# A nanobody against a DUF1840 domain-containing protein

The target is a DUF1840 domain-containing protein from Gammaproteobacteria, and the sequence used here may represent just one domain of it.

Target sequence: MVTFKTNSHRNIDMFTGDAHAMLKLMGLSTTVPSALRAEDVPAALERLQQAIENIQTPPQTMEPDEAEEEGDEADKPIALKTRAEPLIGLLATAARANEHVIWE

The binder is a nanobody (VHH) of 119 residues.

Starting sequence: QVQLVESGGGLVQPGGSLRLSCAASGFTLRRYFMYWVRQAPGKGPEWLSHMQPFTGSAKYTDSVKGRFTISRDNAKNTLYLQMNSLKPDDTAVYYCVAESFTSRGVEYWGQGTQVTVSS

This is the structural model for those sequences.
Amino acid sequence: MVTFKTNSHRNIDMFTGDAHAMLKLMGLSTTVPSALRAEDVPAALERLQQAIENIQTPPQTMEPDEAEEEGDEADKPIALKTRAEPLIGLLATAARANEHVIWE
Amino acid sequence: QVQLVESGGGLVQPGGSLRLSCAASGFTLRRYFMYWVRQAPGKGPEWLSHMQPFTGSAKYTDSVKGRFTISRDNAKNTLYLQMNSLKPDDTAVYYCVAESFTSRGVEYWGQGTQVTVSS
């Protein structure tokens, strides 16, 4: 379990695997505990949002309907976006408030 | 309750070295953004170096990069600034600063230690 914290938002808890995935999408190391300076929060947020959008847009040669397993593989992009939303909210709040973020 | 106490300043010749210490009490130093700031006579404050919580990753302003090294001893709850190749322009009062990890502008300052670089 990894907890993301900033002053103006409630804490966001994630399973360690999800936290590592989010950190990689933000272009950050998966070292825990760690921190992100307020000045670096907007770029990290943008990288995360962009990465989530790219996952939501499958290649044109892949049809999402029946070309793949409809179970776990079809649900992963939606589940990842859903799991990222609380962290995106925390990062957006920190960016607007010019606050540091830590996770541990 | 939060307290930062700098020490290790003094008079040194150009080209010399000094090691500043900052003993922290009332908080766990590794959980804060830590800074060294100096103020020379007639100048505004200059933020020389910072160290991230936990990992201890450090950055430096160009004027001291390669000459100064910020470091941390978590067991002693103490921050250091190793200053090498000192120049007369490094003459200043040096401050240790701790910043809350959740809010910019909430800073705790030490009282400072004087460094004088002169022949």
């Amino acid at each position: 379990m990894v907890t993301f914290k900033t002053n103006s938002h409630r804490n966001i808890d994630m399973f360690t695997g999800d936290a590592h995935a989010m950190l990689k999408l933000m272009g950050l190391s998966t070292t825990v505990p760690s921190a992100l300076r307020a000045e670096d929060v907007p770029a990290a947020l943008e990288r995360l949002q962009q990465a989530i959008e790219n996952i939501q847009t499958p290649p044109q040669t892949m049809e999402p309907d029946e070309a793949e397993e409809e179970g776990d593989e079809a649900d992963k992009p939606i589940a990842l976006k859903t799991r990222a939303e609380p962290l995106i909210g925390l990062l957006a709040t920190a960016a607007r408030a010019n606050e540091h973020v830590i996770w541990e | 309750q939060v307290q930062l106490v700098e020490s290790g300043g003094g008079l040194v010749q150009p080209g010399g070295s000094l090691r500043l210490s900052c003993a922290a009490s009332g908080f766990t130093l590794r959980r804060y953004f830590m800074y060294w700031v100096r103020q020379a006579p007639g100048k505004g404050p200059e933020w020389l170096s910072h160290m991230q919580p936990f990992t201890g990753s450090a950055k430096y302003t160009d004027s001291v990069k390669g000459r100064f090294t910020i470091s941390r001893d978590n067991a002693k709850n103490t921050l250091y600034l190793q200053m090498n190749s000192l120049k007369p322009d490094d003459t200043a009062v040096y401050y240790c600063v701790a910043e809350s990890f959740t809010s910019r502008g909430v800073e705790y300052w030490g009282q400072g230690t004087q460094v004088t670089v002169s022949s």

The site on the target combines strand residues (Lys5, Ser34, Ala35, Leu36, Ile102 and Glu104) with loop residues (Thr6, Asn7, Thr31, Pro33, Arg37, Glu99 and His100), mixing small nonpolar side chains with polar and charged ones. Numbering is sequential along each chain and follows no antibody scheme.

All structures and binding changes here are computed from modelled interfaces, and none is measured. Each step makes one or more replacements in the nanobody and is compared with the parent, the best design up to that point. The first parent is the starting design, which cannot be placed on the target with confidence.

## Step 1: Phe101Trp

Phe101Trp, in CDR3, is predicted to boost binding greatly. The complex now has a well-defined arrangement, with the tryptophan lying against target Lys5, Thr6 and Ile102. An indole offers a broader face than a phenyl ring, and it plausibly spans the distance from the isoleucine to the aliphatic stem of the lysine. The Trp101 design becomes the parent.

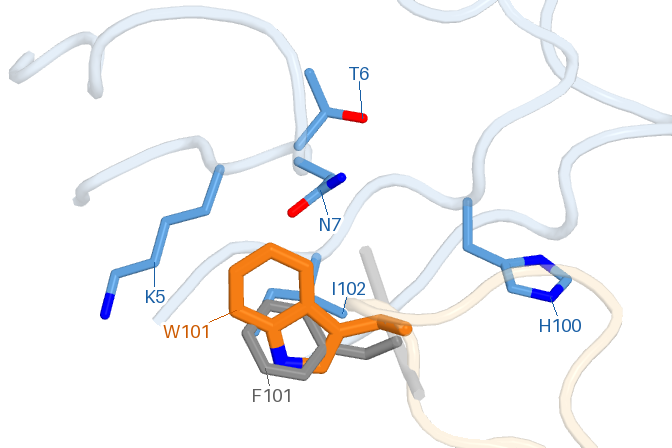
Phe101Trp near target Lys5, Thr6 and Ile102, with the old side chain in gray, the new one in orange and target residues in blue. Here and below, any dashes link polar atoms that lie close in one sampled model; some don't hold up in repeat predictions, and the text doesn't count them.

## Step 2: Arg104Pro

With Arg104Pro in CDR3, predicted affinity decreases sharply. The parent's arginine forms a salt bridge with target Glu39, donates a hydrogen bond to the backbone of target Asn98, and rests against target Ala38 and His100. Proline can make neither polar interaction and also restricts the loop backbone. Either effect could explain why the variant has no reliable placement. The parent keeps Arg104.

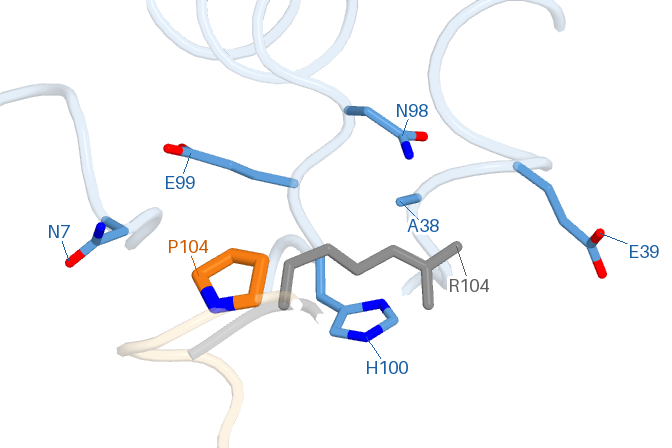
Arg104Pro, shown with target Ala38, Glu39, Asn98 and His100.

## Step 3: Ser100Arg

The CDR3 replacement Ser100Arg scores below the parent. Both serine and arginine only graze target His100, so the long, charged side chain finds no new partner. The contacts do not account for the decline, and Ser100 stays.

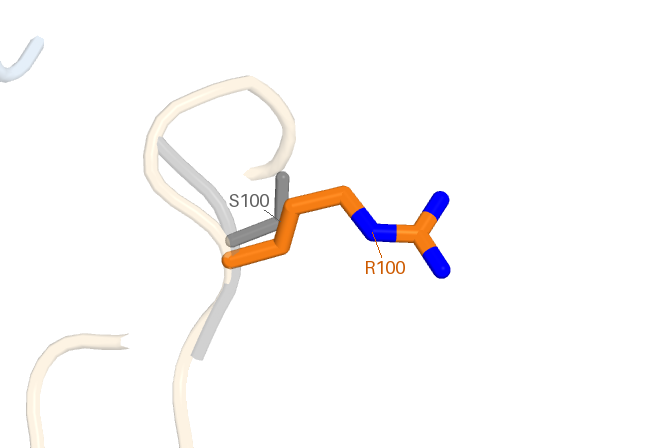
Ser100Arg, with no target residue near enough to be drawn.

## Step 4: Arg104Thr

Arg104Thr is predicted to diminish binding. Threonine touches target Glu99 but gives up the arginine's salt bridge to target Glu39, its hydrogen bond to target Asn98 and its other packing. Elsewhere, nanobody Thr55 loses contact with target Thr31. The short, neutral side chain appears to recover too little in exchange, and the parent is unchanged.

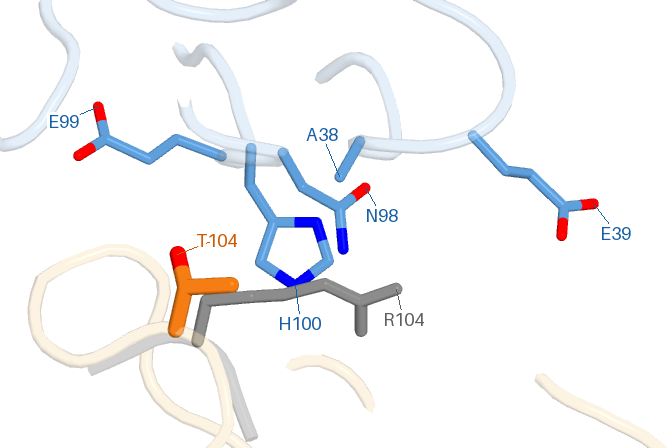
Arg104Thr beside target Glu39, Asn98, Glu99 and His100.

## Step 5: Thr102Ala and Arg104Pro

Predicted affinity increases when Thr102Ala and Arg104Pro are made together in CDR3. The proline now nestles against target Asn7 and Glu99, in place of the arginine's contacts around target Glu39. Nanobody residue 102 only brushes target Asn7, whether it is threonine or alanine.

The same proline scores far below the same parent in step 2, so the alanine changes how it is tolerated. Direct contacts do not show why, although removing a β-branched side chain may let the loop adopt a shape that suits proline. Thr102Ala is not tested alone, so its independent effect is unknown. Both replacements pass into the new parent.

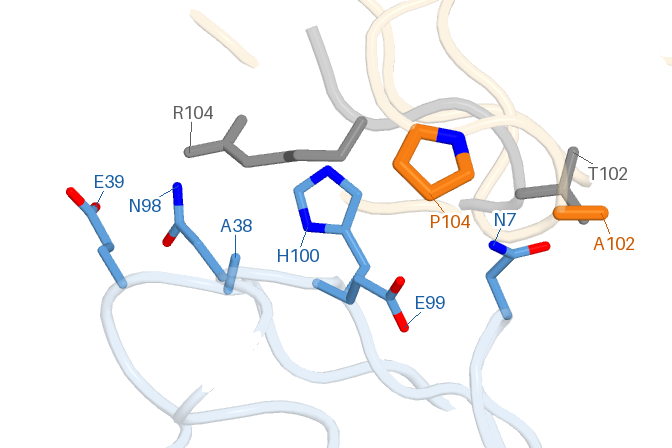
Thr102Ala and Arg104Pro, with target Asn7, Glu39, Asn98 and Glu99.

## Step 6: Phe33His

Phe33His, in CDR1, scores far below the parent. The phenylalanine sits against target Ala35, Arg37 and His100, whereas the histidine variant has no dependable docking position. A smaller, more polar ring probably covers the alanine methyl group and the arginine stem less well. Phe33 is retained.

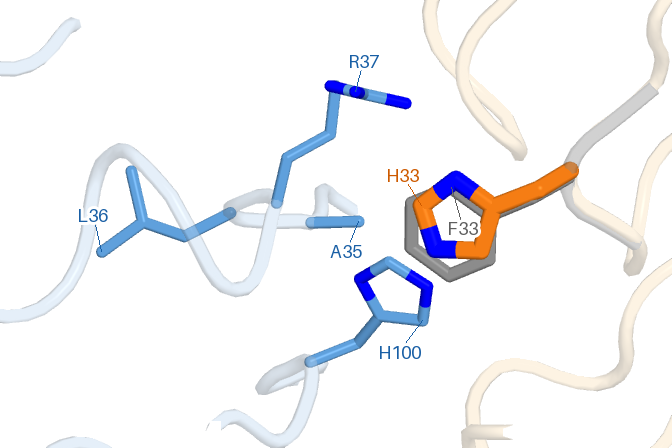
Phe33His overlaid on the parent's pose, near target Ala35, Arg37 and His100.

## Step 7: Glu99His

A large decrease in predicted affinity follows Glu99His in CDR3. The nanobody's glutamate forms a hydrogen bond with target His100, and with histidine in its place the complex becomes uncertain. Histidine can also form hydrogen bonds, but it lacks the negative charge and may not match the carboxylate's geometry. The glutamate remains.

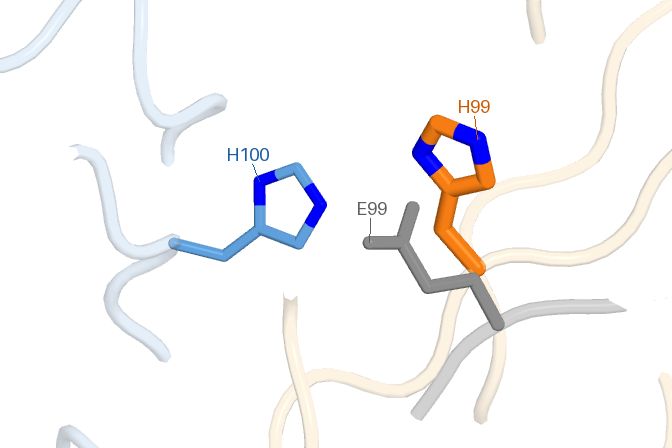
Glu99His next to target His100.

## Step 8: Arg30Phe and Trp101Leu

Together, Arg30Phe in CDR1 and Trp101Leu in CDR3 are predicted to diminish binding severely. In the parent, Arg30 makes only glancing contact with target Pro33, while Trp101 covers target Lys5, Thr6 and Ile102. The variant cannot be positioned reliably. Loss of the indole is the likelier cause, given step 1, but this step cannot separate the two replacements. Neither is kept.

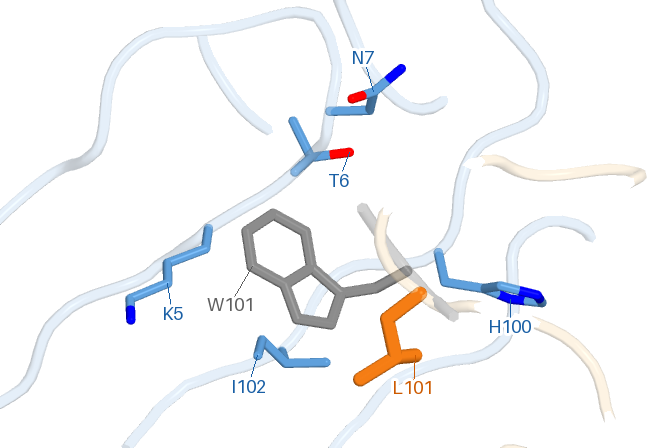
The Trp101Leu replacement, with target Lys5, Thr6 and Ile102.

## Step 9: Trp101Phe

The reversion Trp101Phe scores well below the parent, by a large margin. The packing against target Lys5, Thr6 and Ile102 gives way to an uncertain complex, as in the starting design. Even with Ala102 and Pro104 present, an aromatic ring alone seems insufficient here, which points to the size or shape of the indole. Trp101 stays.

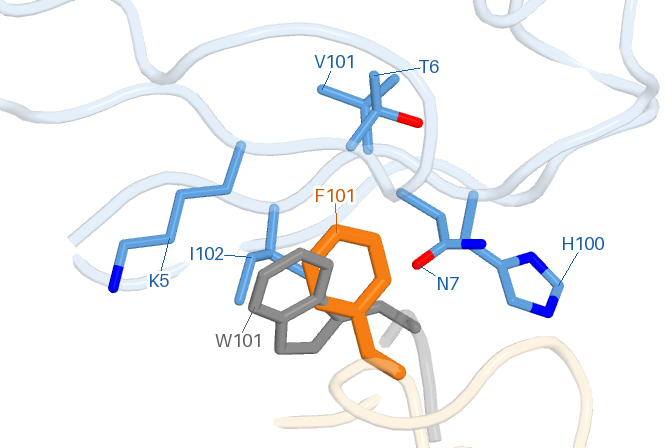
Trp101Phe among target Lys5, Thr6, Asn7 and Ile102.

## Step 10: Phe33Trp and Pro53Ser

Predicted affinity decreases steeply with Phe33Trp in CDR1 and Pro53Ser in CDR2. The parent's Phe33 and Pro53 both touch target Ala35, and Phe33 also meets target Arg37 and His100. No trustworthy arrangement emerges for the variant. Tryptophan may crowd this spot, or serine may remove useful nonpolar contact and loop rigidity, but the effects cannot be told apart. The parent stands.

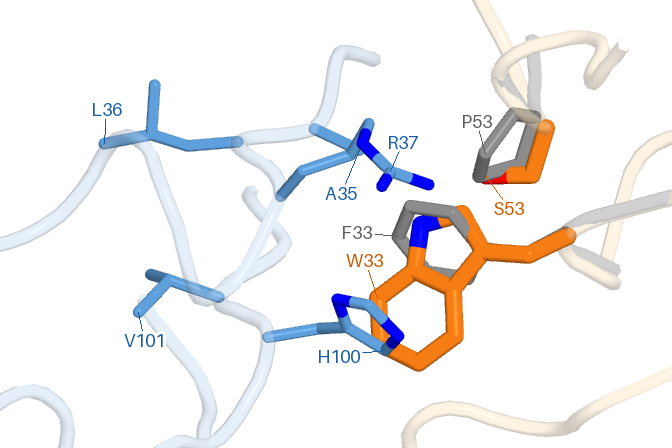
Phe33Trp and Pro53Ser superimposed on the parent's pose, with target Ala35, Arg37 and His100.

## Step 11: Thr55Leu

Thr55Leu, in CDR2, is predicted to diminish binding greatly. Threonine lies against target Ser34, whereas leucine meets target Thr31 instead. A compact, polar side chain may suit the serine better than a longer hydrophobic one, though this shift alone hardly explains so large a drop. Thr55 is kept.

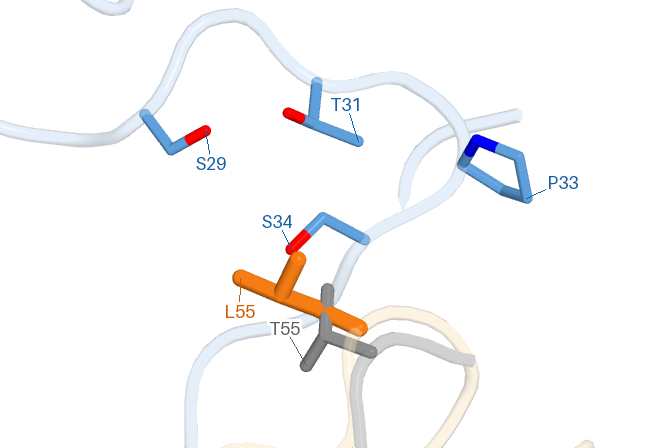
Thr55Leu near target Thr31 and Ser34.

## Step 12: Phe33Tyr

Phe33Tyr scores far below the parent. The replacement adds only a hydroxyl group to the ring that contacts target Ala35, Arg37 and His100, yet the nanobody's placement becomes doubtful. The hydroxyl may lack room, or it may be buried without a hydrogen-bond partner. The parent keeps its phenylalanine.

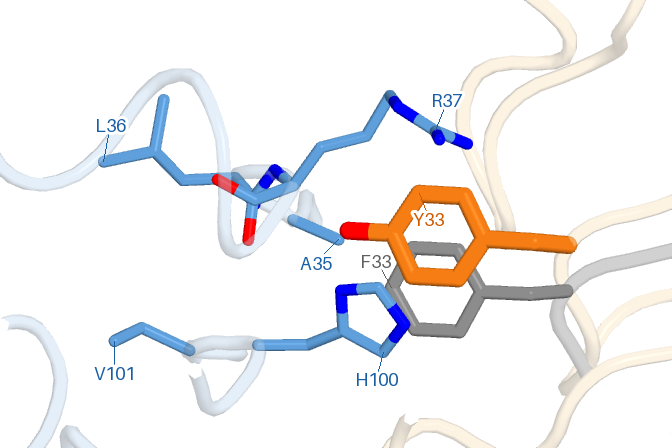
Phe33Tyr with target Ala35, Leu36, Arg37 and His100.

## Step 13: Phe33Leu

With Phe33Leu, predicted affinity decreases markedly, and again there is no reliable complex. Leucine is hydrophobic but has no flat face to present to target Ala35, Arg37 and His100. Taken with the histidine and tyrosine variants, this suggests that the position needs a ring that is both nonpolar and about the size of phenyl. Phe33 remains.

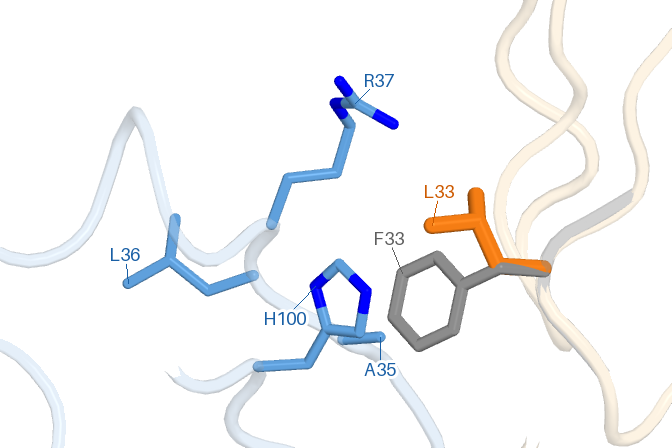
Phe33Leu laid onto the parent's pose, beside target Ala35, Arg37 and His100.

## Step 14: Phe54Trp

Phe54Trp, in CDR2, is predicted to diminish binding drastically. The phenylalanine fits against target Pro33, Ser34 and Ile102, while the tryptophan variant has no settled position. The enlargement that helps at nanobody position 101 may overfill the space here. Phe54 is retained.

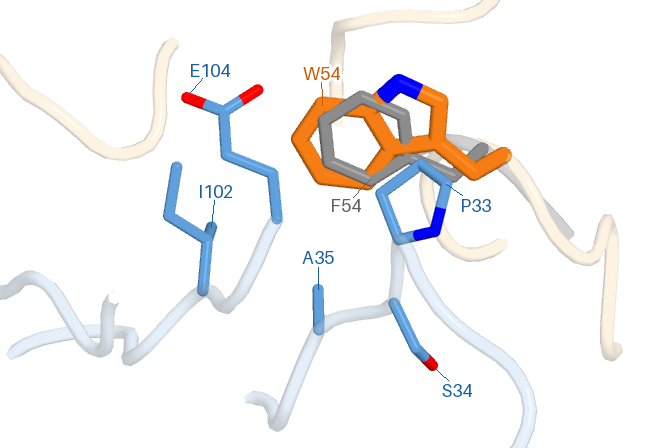
Phe54Trp, shown with target Pro33, Ser34 and Ile102.

## Step 15: Gln52Arg

The CDR2 replacement Gln52Arg scores far below the parent. Glutamine forms a hydrogen bond with the backbone of target Ala35, and with arginine the docking becomes unreliable. A long, positive side chain close to target Arg37 could suffer both crowding and charge repulsion. The replacement is not carried forward.

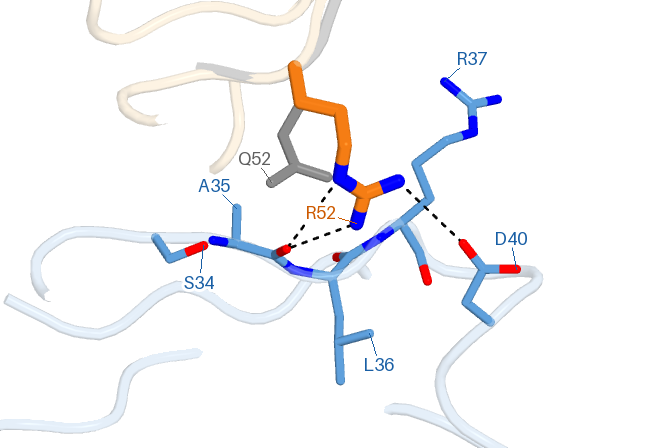
Gln52Arg near target Ala35, Arg37 and Asp40.

## Step 16: Gln52Leu

Gln52Leu is predicted to boost binding. Leucine gives up the hydrogen bond to target Ala35 and leans against target Arg37, probably along its aliphatic stem. Nanobody Phe33 gains contact with target Ile102, while nanobody Arg31 comes close to the like charge of target Lys5. The added nonpolar packing appears to outweigh both that possible repulsion and the lost hydrogen bond. Leu52 is carried forward.

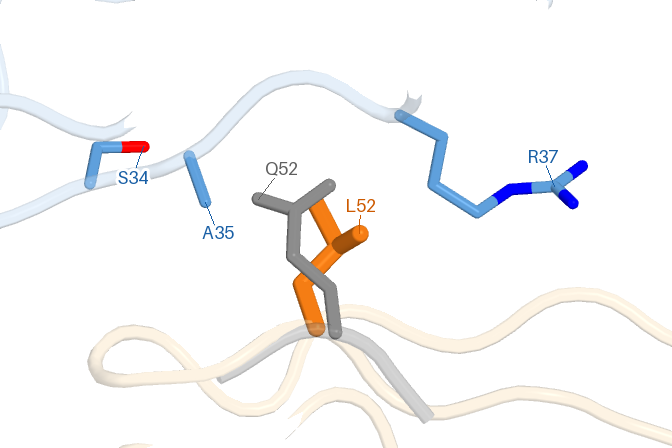
Gln52Leu with target Ser34, Ala35 and Arg37.

## The resulting design

The best design overall carries Gln52Leu, Phe101Trp, Thr102Ala and Arg104Pro. It scores far above the starting nanobody, and its interface is predicted with confidence.

Final sequence: QVQLVESGGGLVQPGGSLRLSCAASGFTLRRYFMYWVRQAPGKGPEWLSHMLPFTGSAKYTDSVKGRFTISRDNAKNTLYLQMNSLKPDDTAVYYCVAESWASPGVEYWGQGTQVTVSS

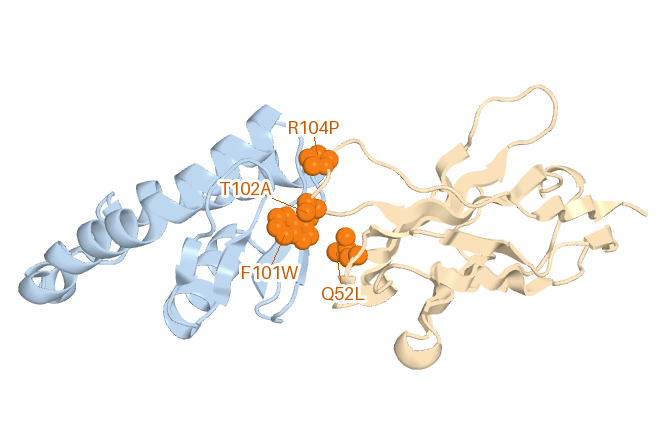
The whole final complex, with the target in pale blue, the nanobody in pale orange and side chains that differ from the start as orange spheres.

## What the target wants from a binder

The predictions favor a set of closely fitted aromatic side chains around target Ile102. Nanobody position 101 calls for tryptophan, which also covers target Lys5, Thr6 and Asn7. Position 33 calls for phenylalanine against target Ala35, Arg37 and His100, and position 54 for phenylalanine against target Pro33 and Ser34.

Around these rings, the predictions favor a neutral, aliphatic leucine at position 52 beside target Arg37, a compact threonine at 55 beside target Ser34, and a glutamate at 99 to hydrogen-bond with target His100. Proline at 104 is favored in company with alanine at 102, while arginine is the preferred choice of those tried when 102 is threonine. The final model also has nanobody His50 hydrogen-bonded to target Arg37, Arg31 in a salt bridge with target Glu104, and Pro53 against target Ala35, though none of these is tested by a single replacement.

The predictions argue against a smaller ring at nanobody position 101, a larger one at 54, and polar rings or leucine at 33. They also disfavor arginine at 52 or 100, leucine at 55 and histidine at 99. On this surface, the shape of a side chain appears to matter as much as its chemical class.